# Fitting a minibinder to a PemK/MazF family toxin

The target was a type II toxin-antitoxin system PemK/MazF family toxin from Bacteroidota: MKVQQKDIIELNYELPNGRFKAHPALVISNSNVLETEDIFYAVMISSNPMNEEFNFELENSMLTKPLSKKSFIKCQLIQSYTADEVVSKISSLNQMTFEKVLKKIFETVFKAI

The starting design was a minibinder of 68 residues: SRERRREFVKELNRLSYRLAEEIKQGKISLETAQQQLREFVERYGDVPFPDFVLEFYYFFLKFFKQLN

This is the structural model for those sequences.
């Protein structure tokens, strides 16, 4: 499934027992990367509020569609994915919020200290 | 190649989720799981994969329990 920057997607993964689980994530790769590469980067989303210092809290006003649970972007949890791992698009962030999230990710993981 | 890098990422993700679940179940330690990821990445030394990206997978293993 093709994805776009700022999409909130469900990512599927296989458990050792052959069962599958899904979890939401925010696509951070831009269109240049998405059009030229088979892999993209996404940051995990969870309803678990732990490690507050790394969280960006999501509110319904930030989203094109509300999420089923109160959710947090886990700004320290970035991974690479392929389109084959995507189940569906469930929402997206508006541009203003996405820029704030990118700043939080930069400050959390990349800023030199 | 693009195909080899795509296969590498898919297998790395499959491995990382399996290891995360085994940590949650108490079957292996975090340290052992991180070593297995490192060894997997080293076996694919011809695939461009920045070392700092591996740290993201280490963080995933550490915090996986909290995602579920």
């Amino acid at each position: 499934m093709k994805v776009q920057q700022k999409d909130i997607i469900e990512l599927n993964y296989e458990l050792p027992n052959g069962r599958f689980k899904a979890h939401p994530a925010l696509v951070i790769s831009n269109s240049n990367v998405l059009e030229t590469e088979d892999i993209f980067y996404a940051v995990m989303i969870s309803s678990n509020p732990m490690n507050e210092e790394f969280n960006f809290e999501l509110e319904n006003s930030m989203l094109t569609k509300p999420l089923s649970k109160k959710s947090f972007i886990k700004c320290q949890l970035i991974q690479s994915y392929t389109a084959d791992e995507v189940v569906s698009k469930i929402s997206s962030l508006n541009q203003m919020t996405f820029e704030k999230v990118l700043k939080k990710i930069f400050e959390t993981v990349f800023k030199a200290i | 190649s693009r195909e080899r890098r795509r296969e590498f990422v898919k297998e790395l993700n499959r491995l990382s989720y399996r290891l995360a679940e085994e940590i949650k179940q108490g079957k292996i330690s975090l340290e052992t799981a991180q070593q297995q990821l490192r060894e997997f990445v080293e076996r694919y030394g011809d695939v461009p994969f920045p070392d700092f990206v591996l740290e993201f997978y280490y963080f995933f293993l550490k915090f996986f329990k909290q995602l579920n």

Let's begin with the site. The binder's first helix lay across target Ile39 and the strand from Ser80 to Thr82, among acidic residues such as Glu37, Asp38, Asp84 and Glu85. Its far end reached target Tyr13, Glu14, Pro16 and His23. The third helix and tail met a greasier surface, including target Met44, Met50, Leu77, Ile78 and Phe110.

Every structure and binding effect here was computed, and none was measured. A script chose the mutations, building each variant on the best binder so far, which I'll call the current lead.

## 1. Phe59Tyr + Gln66Ser

Binder Phe59 only grazed target Gln76 and Leu77, while binder Gln66 rested on target Met50 and hydrogen-bonded to Asn48 and Asn51. Predicted binding was essentially unchanged, so the starting design remained the current lead. Both new residues made only glancing contact. Elsewhere, binder Phe63 reached target Phe54 and the Leu67 backbone bonded to target Ser46, perhaps offsetting the lost bonds.

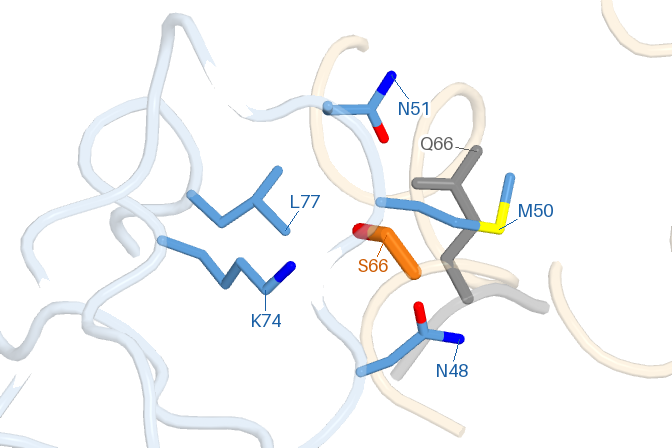
Gln66Ser, with the old side chain in gray, the new one in orange, and target residues including Asn48, Met50 and Asn51 in blue. The close-ups each come from a single predicted structure, whose polar contacts are dashed; the discussion ignores those that don't recur across predictions.

## 2. Arg2Lys + Asn68Gln

Now consider the binder's two ends. Arg2 leaned on target Asp38, and Asn68 brushed target Tyr13 and Lys21. This variant was predicted to bind about as well and was not kept. Lys2 preserved the charge and the contact, while a new hydrogen bond from Gln68 to target Lys21 brought no evident benefit.

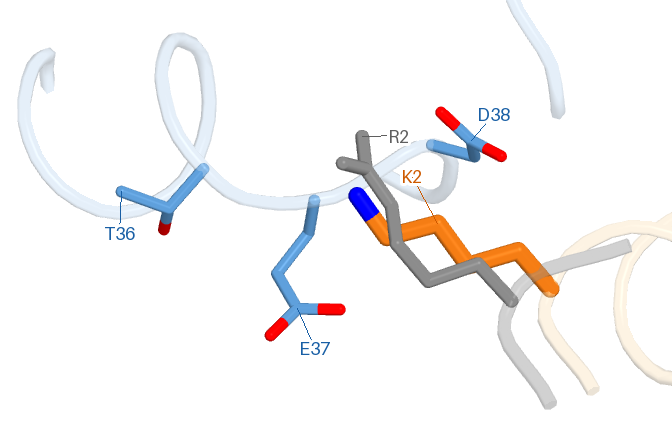
Arg2Lys beside target Thr36, Glu37 and Asp38.

## 3. Phe63Tyr

Here a hydroxyl was added to a third-helix ring that sat against target Asn51, Gln76 and Leu77. Predicted binding was greatly improved, and this became the current lead. Tyr63 kept the same neighbors, and binder Tyr17 gained packing against target Tyr81. A hydroxyl may suit those partly polar surroundings, but the contacts did not explain so large a gain.

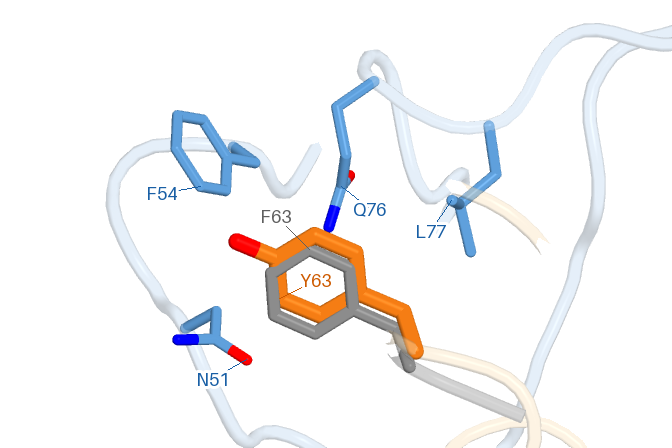
Phe63Tyr among target Asn51, Phe54, Gln76 and Leu77.

## 4. Tyr17Arg + Gly45Ala

In the first helix, Tyr17 nestled against target Tyr13, His23 and Tyr81, hydrogen-bonding to the last two. Gly45, in a binder loop, had no lasting target contact. The pair was predicted to bind worse. Arg17 still touched target Tyr13, bonded to the Asn12 backbone and formed a salt bridge with Glu85, but lost His23 and Tyr81. That trade was the likelier cause, though two mutations came together.

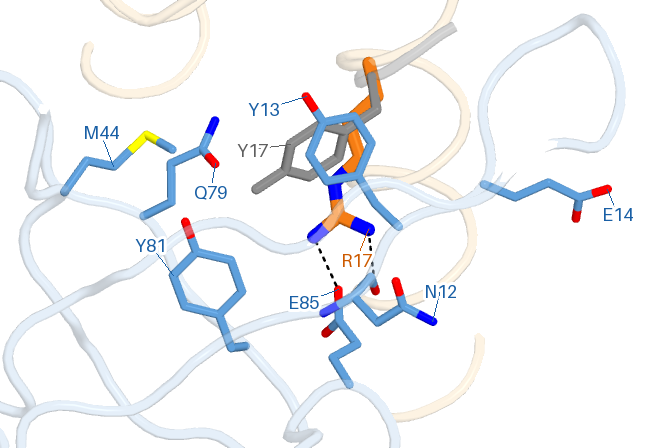
Tyr17Arg near target Asn12, Tyr13, Tyr81 and Glu85.

## 5. Phe60Tyr + Tyr63Phe + Leu67Phe

Binder Phe60 covered target Met44 and Gln79, Tyr63 met target Asn51, Gln76 and Leu77, and Leu67 touched target Met44 and Ser46. Predicted binding was sharply reduced, and no reliable pose emerged. Undoing the earlier tyrosine gain probably contributed, and the larger side chains may have crowded target Met44.

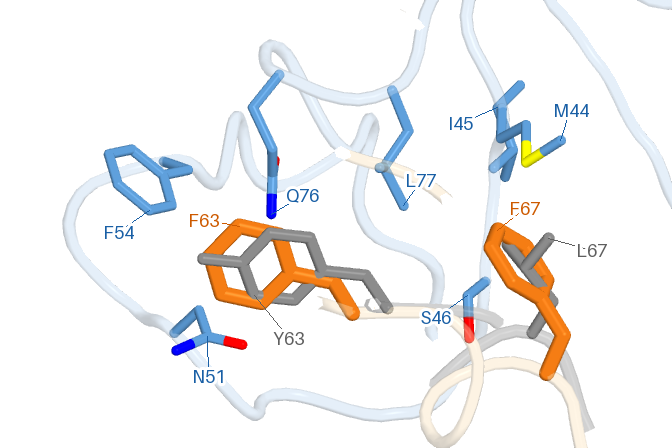
Leu67Phe and Tyr63Phe with target Met44, Ser46, Asn51 and Leu77.

## 6. Phe64His + Leu67Ala

Late in the third helix, Phe64 contacted target Tyr13, while the tail's Leu67 lay on target Met44 and Ser46. The variant was predicted to bind more weakly. His64 held no steady contact, and Ala67 only skimmed the surface. Lost hydrophobic packing was a plausible cause, although binder Arg14 also lost its salt bridge and Tyr17 its hold on target Tyr81.

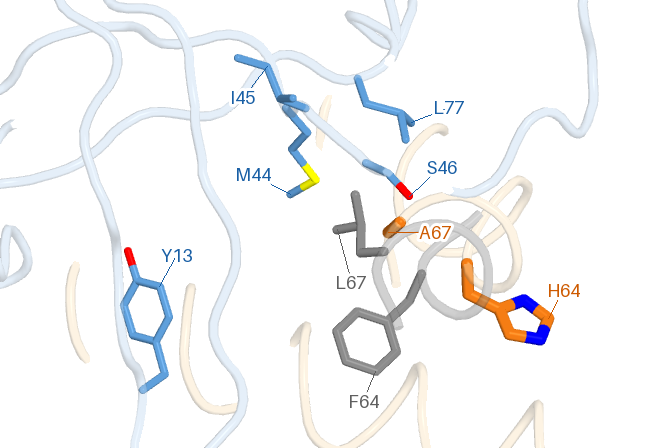
Leu67Ala and Phe64His with target Tyr13, Met44, Ser46 and Leu77.

## 7. Tyr17Arg

This time the binder tyrosine facing target Tyr13, His23 and Tyr81 was replaced on its own. Predicted binding was reduced. Arg17 touched target Tyr13 and paired with Glu85, so the lesson was cleaner: a flexible side chain with a salt bridge apparently could not replace a ring that both packed and hydrogen-bonded.

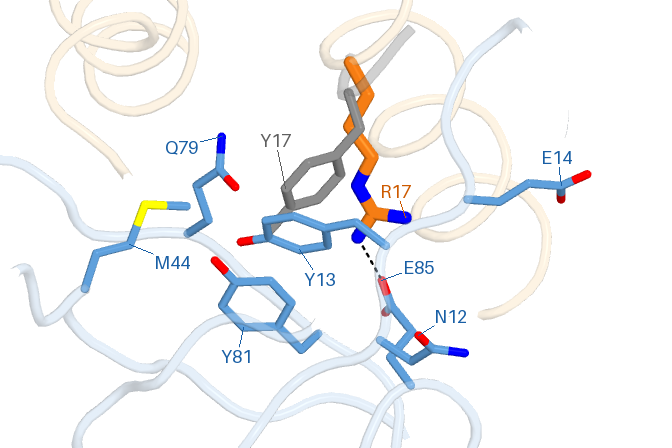
Tyr17Arg beside target Tyr13, Tyr81 and Glu85.

## 8. Arg14Asn + Phe60Gln + Tyr63Lys

Binder Arg14 formed a salt bridge with target Glu14. Phe60 and Tyr63 covered the patch around target Met44, Leu77 and Gln79. This combination was predicted to bind far worse, and its placement was too uncertain to read contacts from. Giving up two rings and a charge pair probably removed too much of the interface.

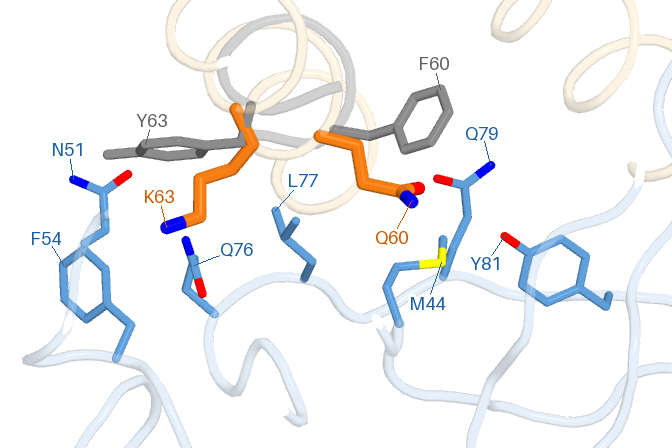
Tyr63Lys and Phe60Gln, laid onto the earlier design's pose, near target Met44, Asn51, Leu77 and Gln79.

## 9. Tyr17Phe + Phe56Ala + Tyr63Ile

Three binder rings changed here. Tyr17 bonded to target His23 and Tyr81, Phe56 pressed on target Ile78, Val109 and Phe110, and Tyr63 adjoined target Asn51, Gln76 and Leu77. Predicted binding was greatly reduced, with no trustworthy pose. The missing hydroxyl or either missing ring could have been responsible.

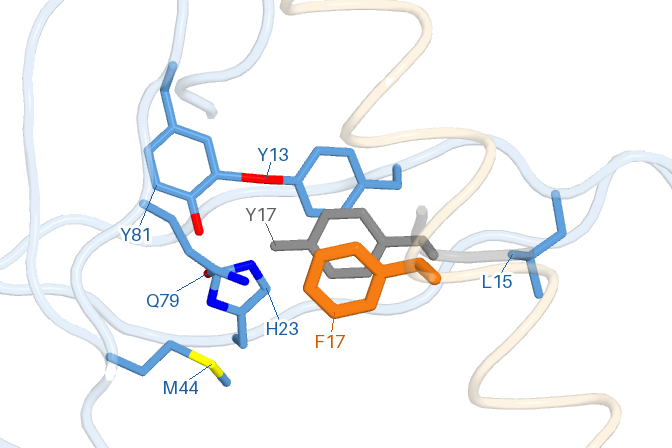
Tyr17Phe among target Tyr13, His23 and Tyr81.

## 10. Val9Met + Gln66Leu

In the first helix, Val9 fitted against target Ile39, Ser80 and Thr82. In the tail, Gln66 rested on target Met50. The variant was predicted to bind much more weakly and could not be placed reliably. Methionine may have been too long for valine's niche, or leucine unsuited to the tail's polar neighbors.

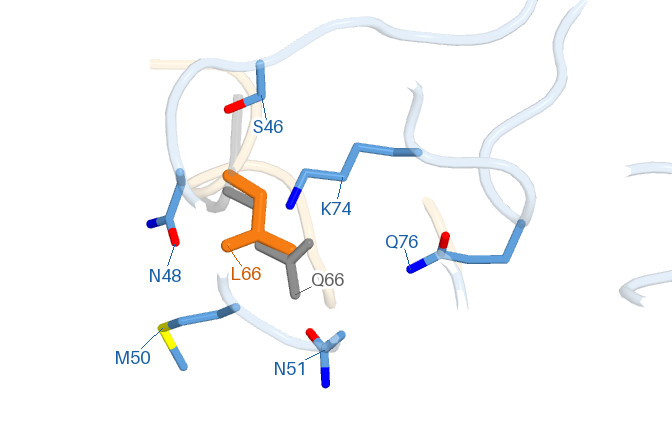
Gln66Leu near target Asn48, Met50, Asn51 and Lys74.

## 11. Tyr57Gln

From the third helix, Tyr57 lay against target Gln79 and hydrogen-bonded to Ser80. With glutamine there, predicted binding was reduced. Gln57 bonded to target Gln79 but gave up both original interactions, suggesting that tyrosine's bulk and reach mattered along this strand.

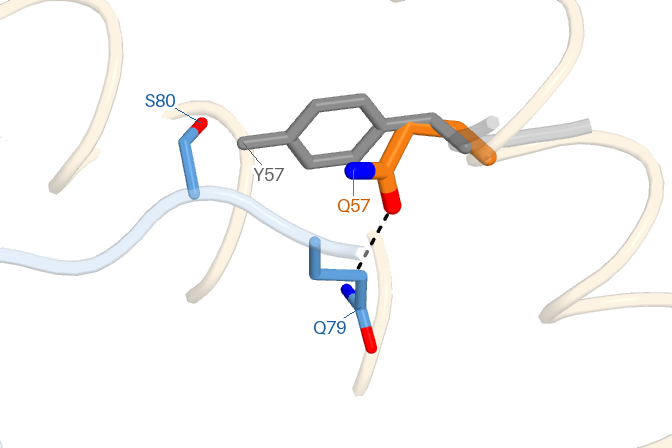
Tyr57Gln beside target Gln79 and Ser80.

## 12. Arg14His

What about the salt bridge from binder Arg14 to target Glu14? Histidine in that position was predicted to bind worse. It still touched the glutamate, but the bridge was gone, probably because histidine is shorter and mostly uncharged. Binder Tyr17 also lost its packing against target Tyr81.

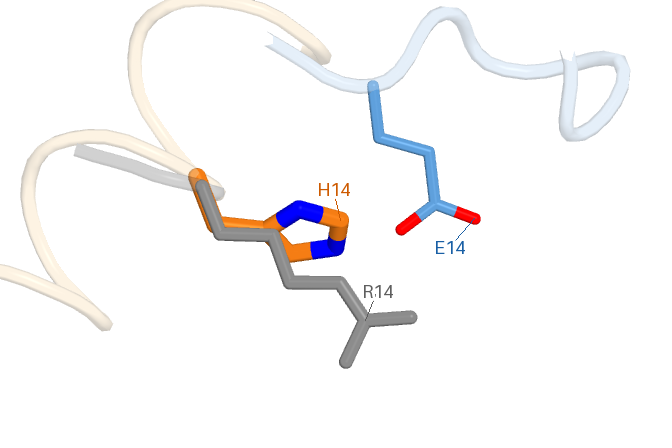
Arg14His beside target Glu14.

## 13. Arg14His + Tyr57His

Histidines replaced both Arg14, the partner of target Glu14, and Tyr57, the partner of target Gln79 and Ser80. Predicted binding was reduced. His14 made no stable contact, while His57 engaged target Gln79 but missed Ser80. Binder Lys24 also came close to target Lys21, so repulsion may have added to those losses.

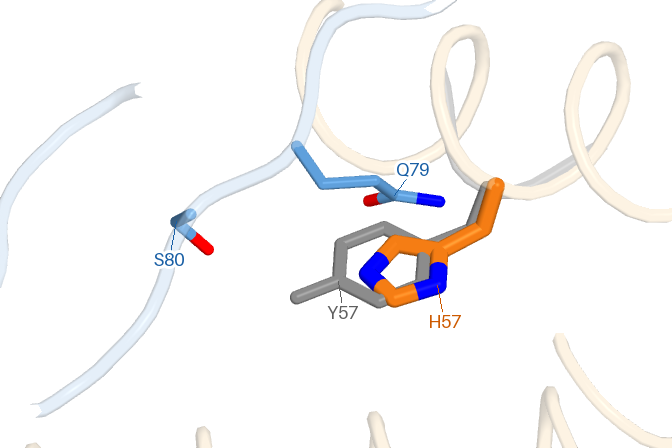
Tyr57His beside target Gln79 and Ser80.

## 14. Phe59Asn + Gln66Asp

In the current lead, Phe59 hardly reached target Gln76 and Leu77, and Gln66 simply lay on target Met50. This pair was predicted to bind far more tightly and was carried forward alongside Tyr63.

Asn59 stayed peripheral. Asp66 kept target Met50, hydrogen-bonded to Asn51 and used its backbone to bond to Asn48, as glutamine had in the starting design. Binder Tyr57 added a bond to the backbone of target Ser80. A better-seated tail or the removal of an exposed greasy ring may have helped, but neither mutation was tested alone.

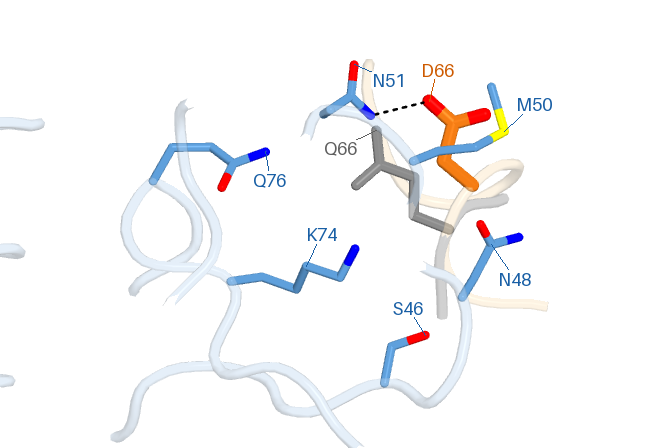
Gln66Asp among target Asn48, Met50, Asn51 and Lys74.

## 15. Glu21Arg + Glu22Asp + Leu67Val

Binder Glu21 lay on target Leu15 and Pro16, Glu22 had no steady partner, and Leu67 now met target Ser46, Lys74 and Leu77. The variant was predicted to bind worse than the new lead. Val67 kept those neighbors and added target Met44, Asp22 remained unengaged, and Arg21 lost target Leu15. That loss may have mattered, as may the hydrogen bonds dropped by binder Asn13 and Tyr17.

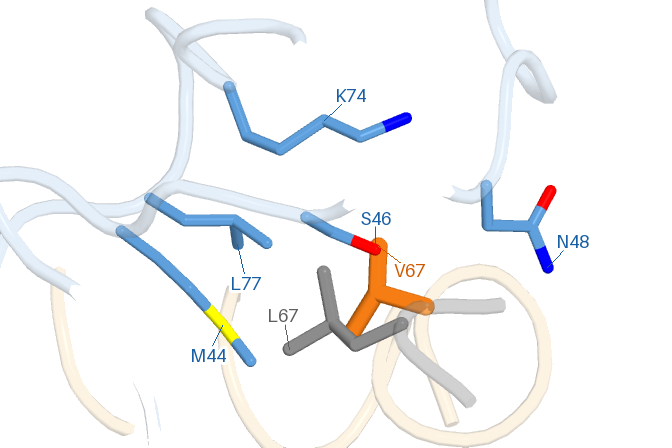
Leu67Val near target Met44, Ser46, Lys74 and Leu77.

## 16. Tyr17Arg

This mutation returned on the updated lead, where Tyr17 still engaged target Tyr13, His23 and Tyr81. Predicted binding was again reduced. Arg17 kept target Tyr13 and bridged to Glu85, which apparently still did not repay the loss of the other two partners.

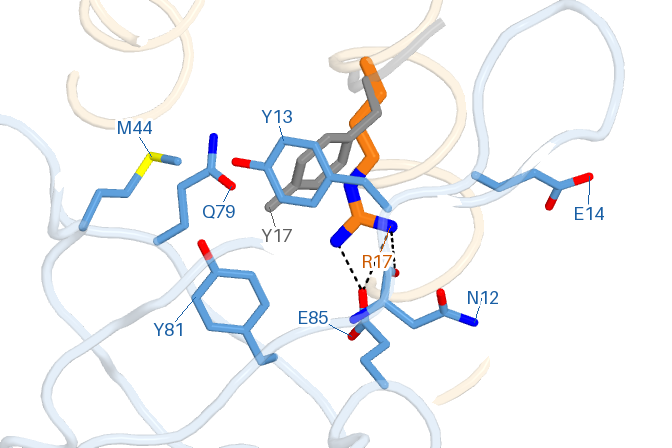
Tyr17Arg with target Tyr13, Gln79, Tyr81 and Glu85.

## 17. Asn68Gln

At the binder's tip, Asn68 made only light contact with target Asn48. Lengthening it left predicted binding about the same, and the current lead stood. The Gln68 backbone bonded to target Asn48, but a bond at a presumably mobile chain end may be worth little.

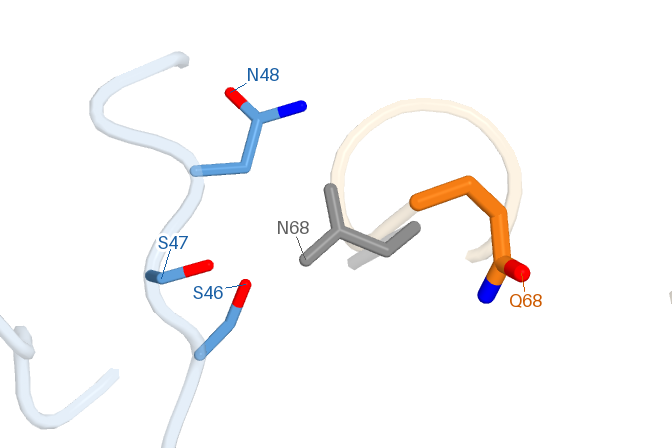
Asn68Gln beside target Ser46, Ser47 and Asn48.

## 18. Arg5Thr + Tyr17Arg

Binder Arg5 paired with target Glu37 and leaned on Ile39, while Tyr17 occupied its aromatic niche. The variant was predicted to bind more weakly. Thr5 lost the salt bridge and scarcely reached target Ile39. Arg17 contacted target Asn12, Tyr13 and Glu85. Since Tyr17Arg was unfavorable alone, any cost of Thr5 remained unclear.

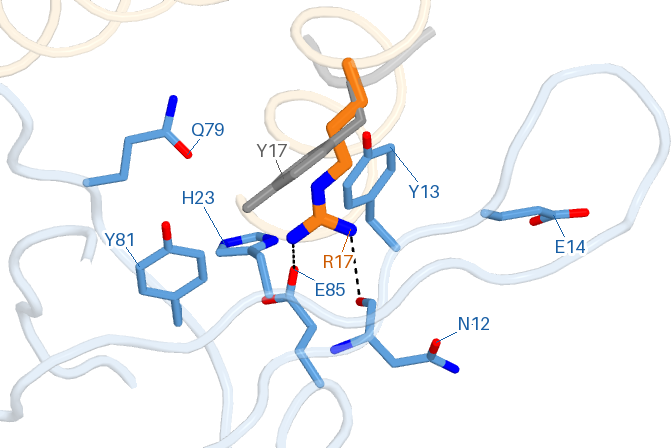
Tyr17Arg near target Asn12, Tyr13, His23 and Glu85.

## 19. Arg18Leu + Glu21Ile + Phe56Trp

Binder Arg18 just grazed target Pro16, Glu21 covered target Leu15 and Pro16, and Phe56 sat on target Ile78 and Phe110. Predicted binding was improved, making this the current lead. Leu18 settled onto target Pro16, Ile21 kept both neighbors, and Trp56 extended its contacts to target Tyr41. Nonpolar side chains plausibly suited the leucine and proline patch, and the larger ring covered more surface, but the credit could not be divided.

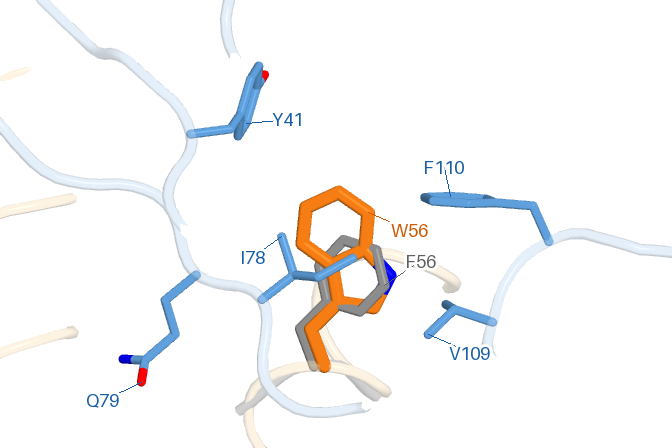
Phe56Trp among target Tyr41, Ile78 and Phe110.

## What this target wants from a binder

The best design overall carried Arg18Leu + Glu21Ile + Phe56Trp + Phe59Asn + Phe63Tyr + Gln66Asp. It had a confidently modelled interface and was predicted to bind far better than the start.

Its sequence was: SRERRREFVKELNRLSYLLAIEIKQGKISLETAQQQLREFVERYGDVPFPDFVLEWYYNFLKYFKDLN

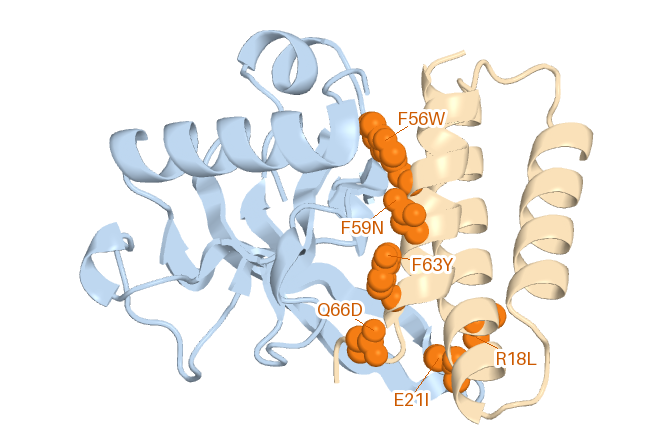
The final complex, with the target in pale blue, the binder in pale orange, and side chains that differ from the start as orange spheres.

So what should we take away? On the binder's first helix, the predictions favored Tyr17 for packing and hydrogen bonding around target His23 and Tyr81, and a long, positive Arg14 opposite target Glu14. Compact Val9 and polar Asn13 stayed in every lead, though neither was tested alone.

On the third helix, the predictions favored aromatic side chains. Tyr63 against target Asn51, Gln76 and Leu77 had the clearest support, followed by Tyr57 reaching target Ser80, while Phe60 covered target Met44. Trp56 was favored jointly with nonpolar Leu18 and Ile21, and Asn59 jointly with Asp66, whose neighbor Leu67 held the tail against the target.

The predictions argued against exchanging Tyr17 for arginine, shortening Arg14 or Tyr57, and stripping several packing side chains at once. Above all, they favored rings that fitted the surface and could also hydrogen-bond, whereas a new salt bridge or a bond at the chain's tip was not enough by itself.